Substitutions in a nanobody designed against oligoribonuclease

The starting design is a 125-residue nanobody that lays its CDR3 loop across a largely helical surface of oligoribonuclease from Wigglesworthia glossinidia brevipalpis. All structures and binding effects described here are predicted by computation, and none has been measured.

Target: MNHTPILNKKNLIWIDLEMTGLNLENDRIIEIATVITDKYVKILAEGPSIAIFQSEEQLKKMNSWNIFTHTKNGLIDRVRKSKYNEKNAMIDTLKFISSWVPFGKSPICGSSINHDRLFLSKYMPDLEKYFHYRCLDVSVIKELARRWKPKILSKLKKKHTHKALDDIKDSIKELLFYKDTFIKLN

Starting design: QVQLVESGGGLVQAGGSLRLACIASGRAFSLRVSAWFRQAPGKEREFVAAIILKKGTTYYGESVKGRFTISRDNAKNTVYLQMNRLKPEDTAVYFCAAANYPLSLFEYPEAYMFWGQGTQVTVSS

Co-folded model of the target and the binder:
């Protein structure tokens, strides 16, 4: 569900990548998705969810868990059929986010986003540079909750479908859960 | 929304000069890069020149290097293409393009978000 874009420096860009694995040098991005929220984390727009083509040689390098996971969720089939490479996936993502947030104004938002940012810096550098250098990483709040109020974590259920758009929505729901149960706003 | 309008095209004899202008309106403050492309009849769109609007860094296609100069006037939201020593093979429709993000892919037409309608440049022998 997308509204007419209006540039707002306080809007937030949420991003998630799926990769063939976690090794920056040997692994590649196979899916990218973005979502725009306002400063209150209300979804304003969902961006394209793009599978990125990779060769069979590259795909065969995945371990058995990645092969199973990405085959079961249908991502491998989408990757094989995709017309997107890293370049045009990056361009389409830039066109989407730059309609909602000015250059350099949004932190990179998501869960455990450091790994995603490393892959962006290597394989989609124009996109990585679009974010402010700071991050909004929901996993930081989760680590605090695990230590200071662990009982609320039993109420949190995530599917972890390993589809980039769904994982973004889960991160958003998780942040809103912490806003209601862990963060005191007065 | 950004709108780009080109001007300055026309007919000129070989060896002559023309200066094209591209005026950006709307939310032009968001633009980070601007470029000129050209398309001759029956040919693919060709990169001519690009400029990074804040820094003023310029890039040129090989066929126009040394003859064409891209420049900008940020106060007027205007980008110029000064074309000197024109040749018949420079005959084309010239398009202004722009984007809201810095680009390393400045030669790639798909990377640009906004396009003008084009202005005809005809160089007679």
């Amino acid at each position: 569900m997308n509204h007419t874009p209006i540039l707002n420096k306080k809007n937030l860009i949420w991003i998630d990548l799926e990769m063939t694995g976690l090794n920056l040098e040997n692994d590649r991005i196979i899916e990218i998705a973005t979502v725009i929220t306002d400063k209150y984390v209300k979804i304003l727009a969902e961006g394209p969810s793009i599978a990125i083509f990779q060769s069979e040689e590259q795909l065969k390098k995945m371990n058995s868990w990645n092969i199973f996971t990405h085959t079961k969720n249908g991502l491998i089939d989408r990757v094989r059929k995709s017309k997107y490479n890293e370049k045009n996936a990056m361009i389409d993502t830039l066109k989407f986010i730059s309609s909602w947030v000015p250059f350099g104004k949004s932190p990179i938002c998501g869960s455990s986003i450091n790994h995603d940012r490393l892959f962006l810096s290597k394989y989609m550098p124009d996109l990585e540079k679009y974010f402010h250098y700071r991050c909004l990483d929901v996993s930081v709040i989760k680590e605090l909750a695990r230590r200071w109020k662990p009982k609320i974590l039993s109420k949190l259920k995530k599917k972890h479908t390993h589809k980039a758009l769904d994982d973004i929505k889960d991160s958003i729901k998780e942040l809103l859960f912490y806003k209601d149960t862990f963060i005191k706003l007065n | 929304q950004v709108q780009l309008v080109e001007s300055g095209g026309g007919l000129v004899q070989a060896g002559g000069s023309l200066r094209l202008a591209c005026i950006a309106s709307g939310r032009a403050f968001s633009l980070r890069v601007s470029a000129w492309f050209r398309q001759a009849p029956g040919k693919e769109r060709e990169f001519v020149a690009a400029i990074i609007l804040k820094k003023g860094t310029t890039y040129y296609g090989e066929s126009v290097k040394g003859r064409f100069t891209i420049s900008r006037d940020n106060a007027k939201n205007t980008v110029y293409l000064q074309m000197n020593r024109l040749k018949p093979e420079d005959t084309a429709v010239y398009f202004c393009a722009a984007a809201n993000y810095p680009l390393s892919l400045f030669e790639y037409p798909e990377a640009y978000m906004f396009w003008g309608q084009g202005t005809q440049v005809t160089v007679s022998s």

Residues are numbered sequentially along each chain, not by an antibody scheme. The binder's Y101 lies against target L94, K95, S98 and Y130, and its L105 against K87, M90 and I91. Binder P102 meets the target's loop residue F103, Y108 meets K87 and I91, A111 meets I91, and M113 meets K95. Hydrogen bonds join binder N100 to the backbone of target S98, S104 to D126, and the backbone of E110 to K95.

Each candidate is made from, and compared with, the best design so far, called the parent sequence. Substitutions are always in the binder.

1. Problem: What does Y101M, in CDR3, do to the starting design? Solution: It is predicted to be very harmful and is dropped. The tyrosine rests on target L94, K95, S98 and Y130, whereas with methionine no reliable binding arrangement emerges. Methionine is hydrophobic too, but a flexible chain probably cannot replace the broad face of a ring.

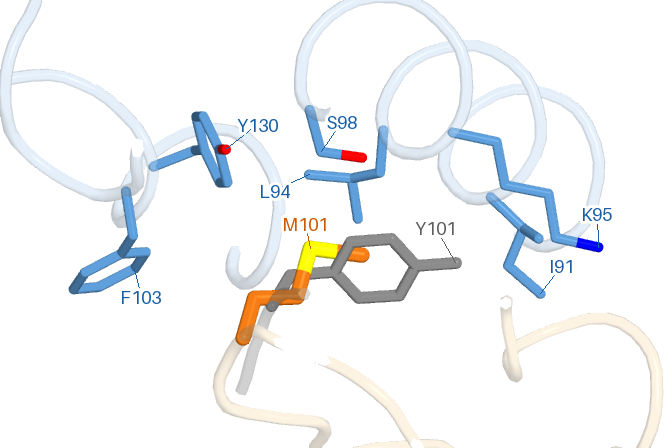
Y101M is shown with the old side chain in gray, the new one in orange, and target I91, L94, K95, S98, F103 and Y130 in blue. Throughout, dashed lines are the polar contacts of just the one model drawn; the text goes by what most predictions agree on, which may be fewer bonds.

2. Problem: How does S30A/P102I, spanning CDR1 and CDR3, compare? Solution: It is about level by the score and is not kept. Alanine grazes target L7 as serine did, and isoleucine takes over proline's nonpolar contact with F103. Binder F29 gains contact with L7 and R32 with F103, while Y101 loses S98. These small exchanges may cancel.

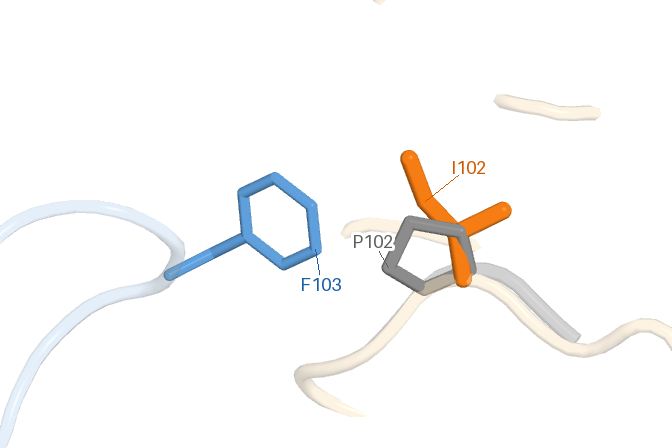
P102I is shown beside target F103.

3. Problem: What follows from Y101F? Solution: It is predicted to be harmless but no improvement, so the parent sequence stays. Phenylalanine keeps target L94, K95 and Y130 and lets go of S98. Binder N100 now leans on S98, and the Y112 backbone gains a hydrogen bond to K95. Set beside Y101M, this suggests that the ring matters more than the hydroxyl.

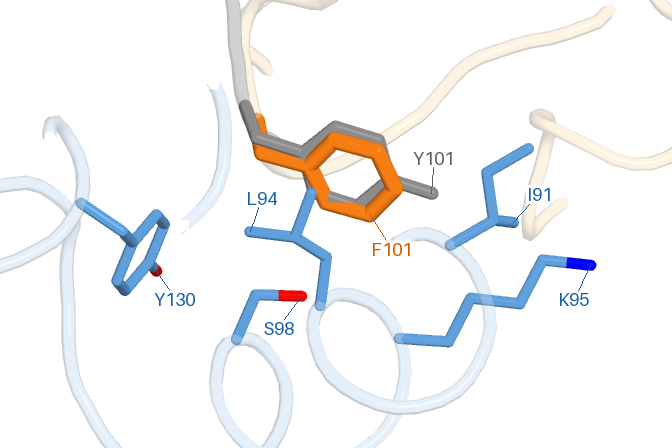
Y101F is shown with target I91, L94, K95, S98 and Y130.

4. Problem: Does V33T, in CDR1, make a difference? Solution: It is computed to be favorable and enters the parent sequence. Neither valine nor threonine touches the target consistently, so the contacts do not explain the gain. Threonine keeps the branched shape and adds a hydroxyl, which might influence how the binder's loops sit.

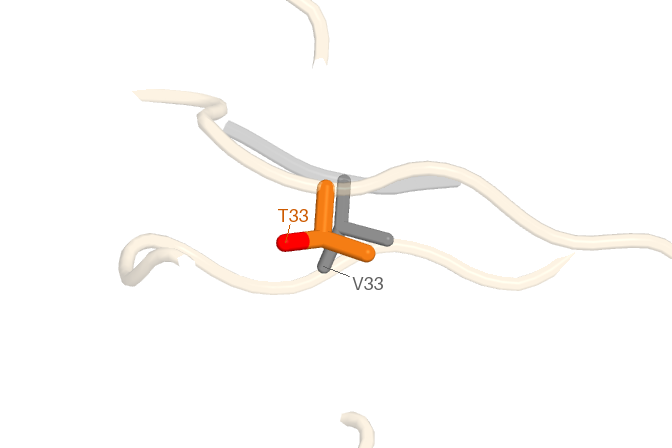
V33T is shown with no target residue near enough to draw.

5. Problem: How does K54R/P102I/Y108L, in CDR2 and CDR3, fare? Solution: This candidate is superior by the score, and all three substitutions are carried forward. Position 54 has no lasting target contact before or after, and I102 meets target F103 as proline did. Y108, which only brushes target K87 in this parent, becomes a leucine brushing I91. Such small differences single out no cause.

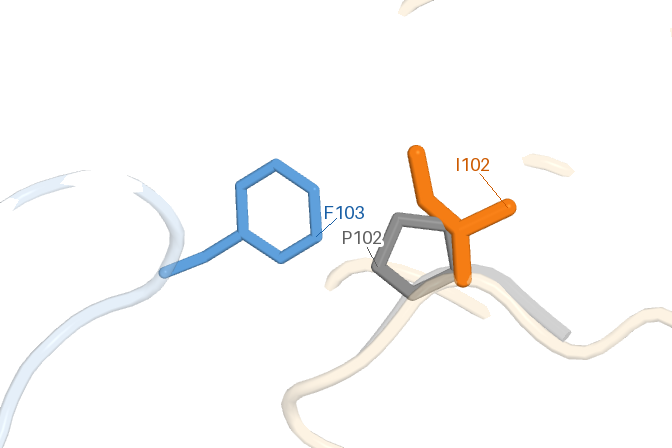
P102I is shown next to target F103.

6. Problem: What is the effect of R27D/L103I, in CDR1 and CDR3? Solution: The pair is far inferior by the score and is discarded. R27 lightly touches target I6 and L7, which aspartate does not, while position 103 stays at the edge of target D126. The binder shifts, costing N100 its hydrogen bond to S98 and L105 its contacts with M90 and I91. Either the charge reversal or the new branching in CDR3 could be unsettling the central contacts.

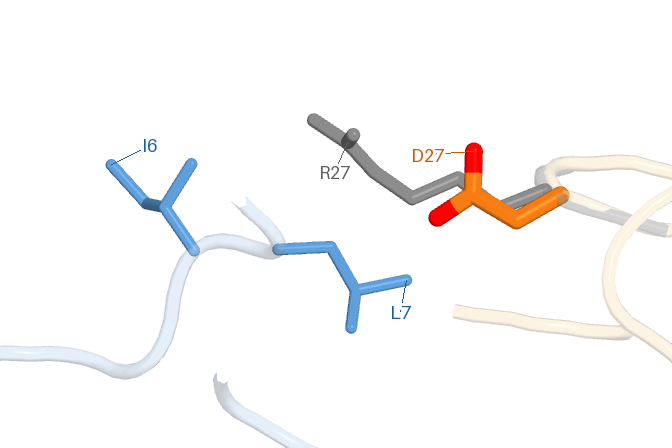
R27D is shown with target I6 and L7.

7. Problem: What happens with Y101L/I102F/E110D, all in CDR3? Solution: The combination is computed to be highly unfavorable and is rejected. In the parent, Y101 covers target L94, K95 and Y130, I102 meets F103, and the E110 backbone bonds to K95. The candidate cannot be placed with confidence. Losing the ring at 101 echoes Y101M, though the bulkier 102 or shorter 110 may contribute.

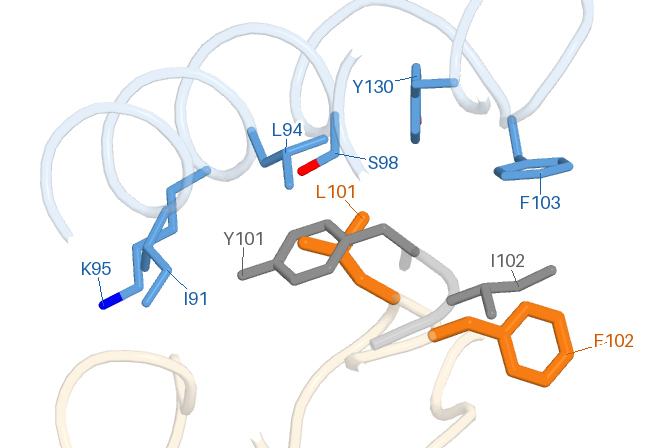
Y101L and I102F are shown with target I91, L94, K95, S98, F103 and Y130.

8. Problem: What does E110R do by itself? Solution: It is predicted to be severely harmful, so glutamate stays. No dependable complex remains. E110 bonds to target K95 through its backbone, which arginine also has, so that contact does not explain the loss. A positive charge near the lysine may be repelled.

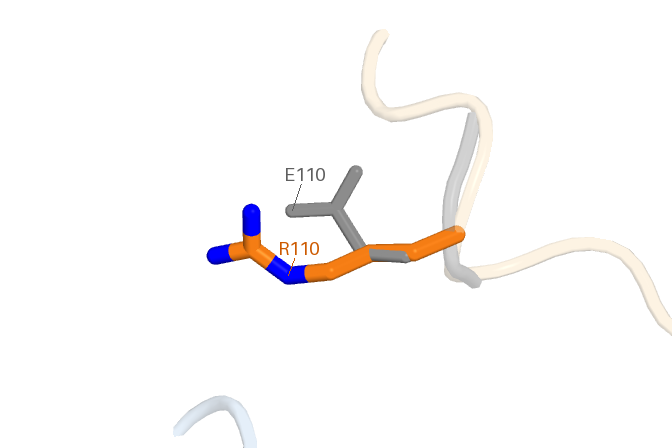
E110R is overlaid on the parent's pose, with no target residue near enough to draw.

9. Problem: How does Y101F/S104R, in CDR3, compare with its parent? Solution: It is much inferior by the score and is set aside. F101 keeps the tyrosine's partners. R104 retains the backbone hydrogen bond to target D126 but not serine's side-chain bond. Binder L103 settles against I91 and D126, while I102 loses F103, L105 loses M90 and A111 loses I91. Since Y101F was harmless in an earlier parent, arginine is the likelier cause, perhaps too long to fit despite a charge that complements D126.

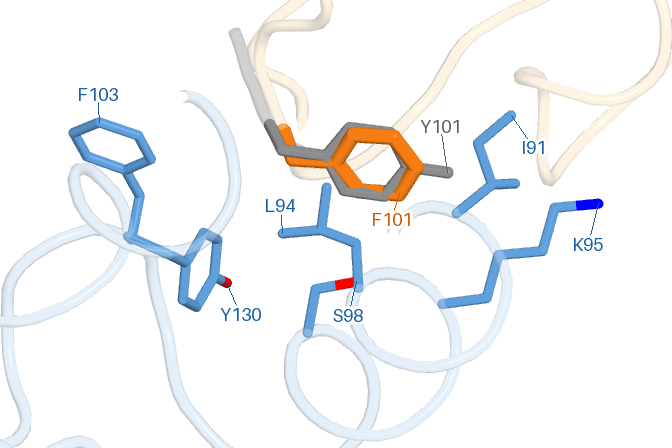
Y101F is shown among target I91, L94, K95, S98, F103 and Y130.

10. Problem: What comes of R27G/L105P/L108I, in CDR1 and CDR3? Solution: The set is computed to be strongly unfavorable and is not adopted. The parent's R27 and L108 touch the target only lightly, but L105 sits on K87, M90 and I91. The candidate has no trustworthy placement. Proline shortens that nonpolar side chain and constrains the backbone, making it a plausible but unproven cause.

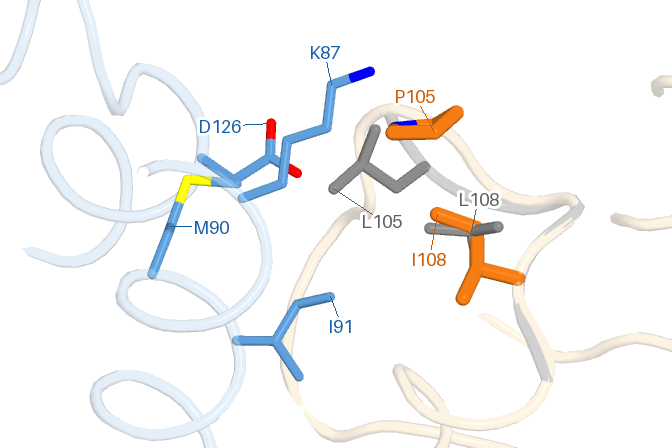
L105P and L108I are overlaid on the parent's pose with target K87, M90, I91 and D126.

11. Problem: How does R27F/L105D perform? Solution: Predicted to be very harmful, it is dropped. The model finds no convincing complex, so neither the light touch of R27 on target I6 and L7 nor the packing of L105 has a clear successor. Burying aspartate against target M90 and I91 would probably be costly even with K87 nearby, although R27F may share the blame.

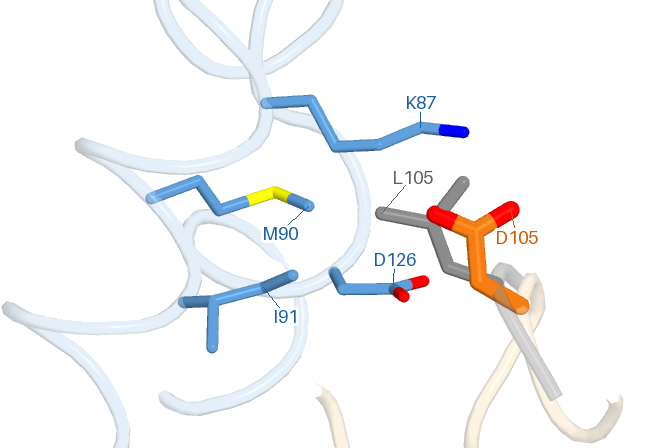
L105D is shown with target K87, M90, I91 and D126.

12. Problem: What is the result of L103T/S104Y, at adjacent CDR3 positions? Solution: By the score it is far inferior, and the parent sequence stands. L103 just reaches target D126 and S104 bonds to it through both backbone and side chain, but the candidate's position is unresolved. As with arginine, a large residue at 104 may not fit where serine does. The effect of threonine cannot be separated.

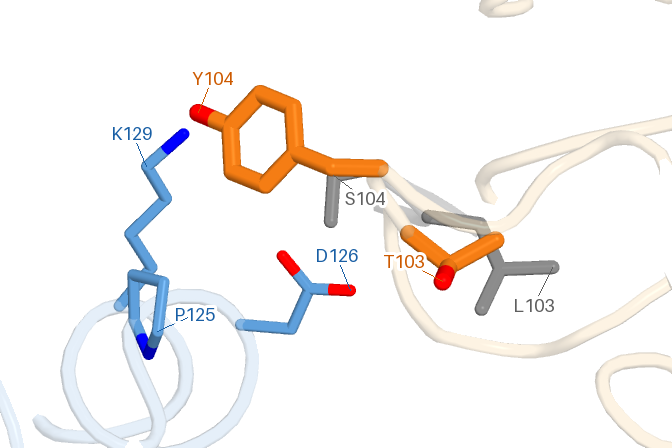
S104Y and L103T are overlaid on the parent's pose with target P125, D126 and K129.

13. Problem: How does R32E/Y101H/A111S, in CDR1 and CDR3, turn out? Solution: It is computed to be very unfavorable and is discarded. In the parent, R32 lies against target F103, Y101 against L94, K95 and Y130, and A111 against I91. No credible arrangement survives. Each substitution puts more polar character against a largely nonpolar surface, and histidine's smaller ring may be a poor stand-in for tyrosine's.

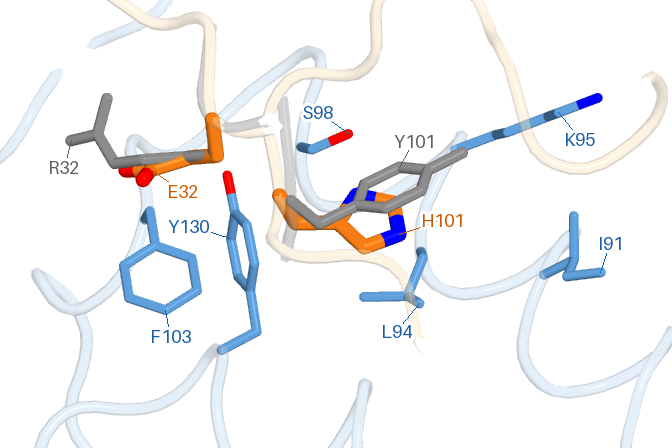
Y101H and R32E are overlaid on the parent's pose with target I91, L94, K95, S98, F103 and Y130.

14. Problem: What does R32K/Y112Q, in CDR1 and CDR3, bring? Solution: The pair is predicted to be highly harmful and is not kept. The parent's R32 rests on target F103 and its Y112 skims K95, whereas the candidate finds no secure placement. Lysine keeps the charge but lacks arginine's flat end group, and glutamine removes a ring that may support CDR3. Either loss could matter.

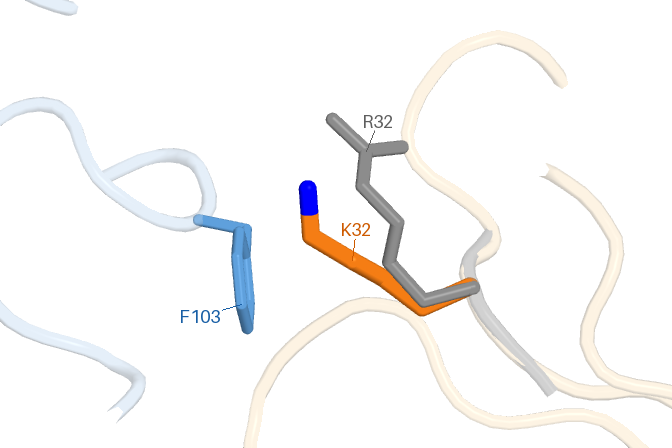
R32K is overlaid on the parent's pose beside target F103.

15. Problem: And what of R32Q/Y112F, at the same positions? Solution: This candidate is superior by the score and becomes the parent sequence. Q32 still rests on target F103, F112 still skims K95, and binder R54 now reaches F103 too. Position 32 evidently needs no positive charge. A flat amide may suit the target's ring while phenylalanine preserves the ring at 112, but neither substitution can be credited alone.

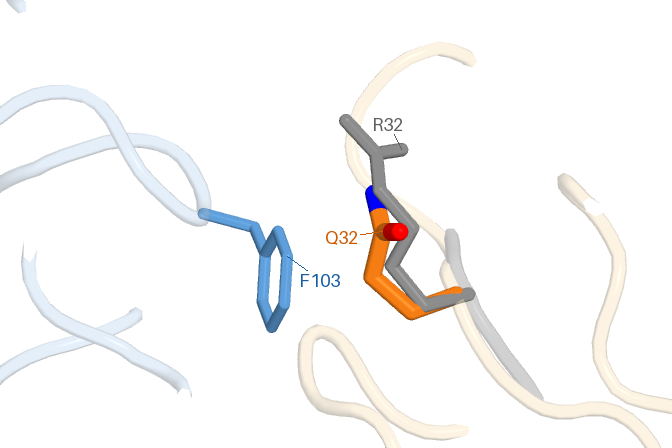
R32Q is shown beside target F103.

16. Problem: What happens with Y101N/L105A, in CDR3? Solution: It is computed to be strongly unfavorable and is rejected. The parent's Y101 and L105 together cover target K87, M90, I91, L94, K95 and Y130. With both shortened, no reliable complex is predicted, probably because too much nonpolar contact is gone.

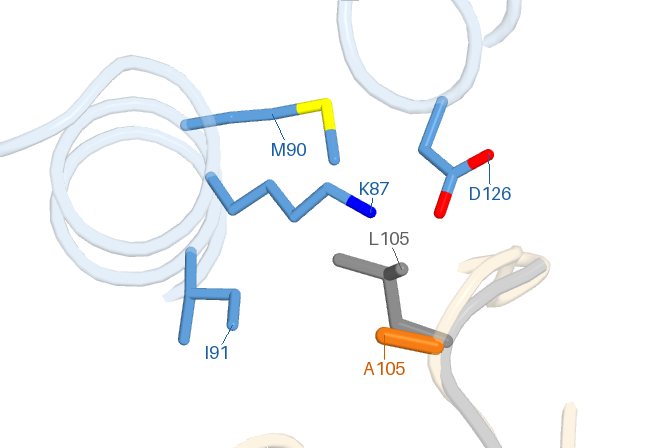
L105A is overlaid on the parent's pose with target K87, M90, I91 and D126.

17. Problem: How does S30R/E110I, in CDR1 and CDR3, fare? Solution: It is inferior by the score and is not carried forward. Where serine grazed target L7, R30 presses on L7 and on the target's P102, and I110 keeps the backbone bond to K95. However, binder N100 loses both its hydrogen bond and its packing with S98. The added CDR1 contact may come at the expense of CDR3, or the loss of glutamate may be responsible.

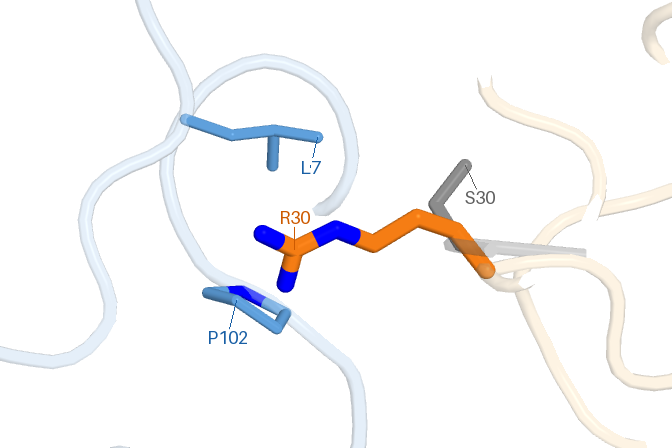
S30R is shown with target L7 and P102.

The best design overall is candidate 15, which carries R32Q/V33T/K54R/P102I/Y108L/Y112F. It is far superior to the start by the score, and its interface is predicted with confidence.

Final design: QVQLVESGGGLVQAGGSLRLACIASGRAFSLQTSAWFRQAPGKEREFVAAIILRKGTTYYGESVKGRFTISRDNAKNTVYLQMNRLKPEDTAVYFCAAANYILSLFELPEAFMFWGQGTQVTVSS

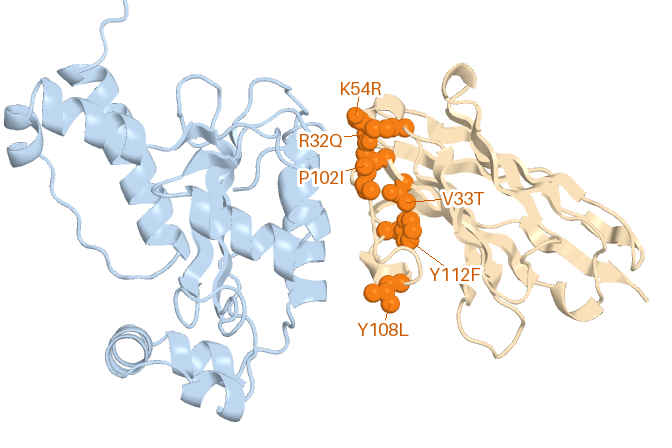
The final complex is shown with the target in pale blue, the binder in pale orange, and side chains that differ from the start as orange spheres.

The predictions favor a binder whose CDR3 covers the target's helical surface with two hydrophobic side chains: a tyrosine or phenylalanine ring at 101 for L94, K95 and Y130, and leucine at 105 for K87, M90 and I91. The case for leucine rests on candidates with several substitutions. Around these, the modelled interface uses a small serine at 104 to bond to target D126, N100 to bond to the S98 backbone, A111 against I91, and M113 and the E110 backbone at K95.

The computed gains come from the margins. In the best design, binder Q32, R54 and I102 gather around target F103 and F29 lies on L7, while position 112 keeps a ring and T33 helps without steady contact. The predictions weigh against methionine at 101 and arginine at 110. Less certainly, because other substitutions came with them, they also disfavor leucine or small polar residues at 101, bulky residues at 104, and proline, aspartate or alanine at 105.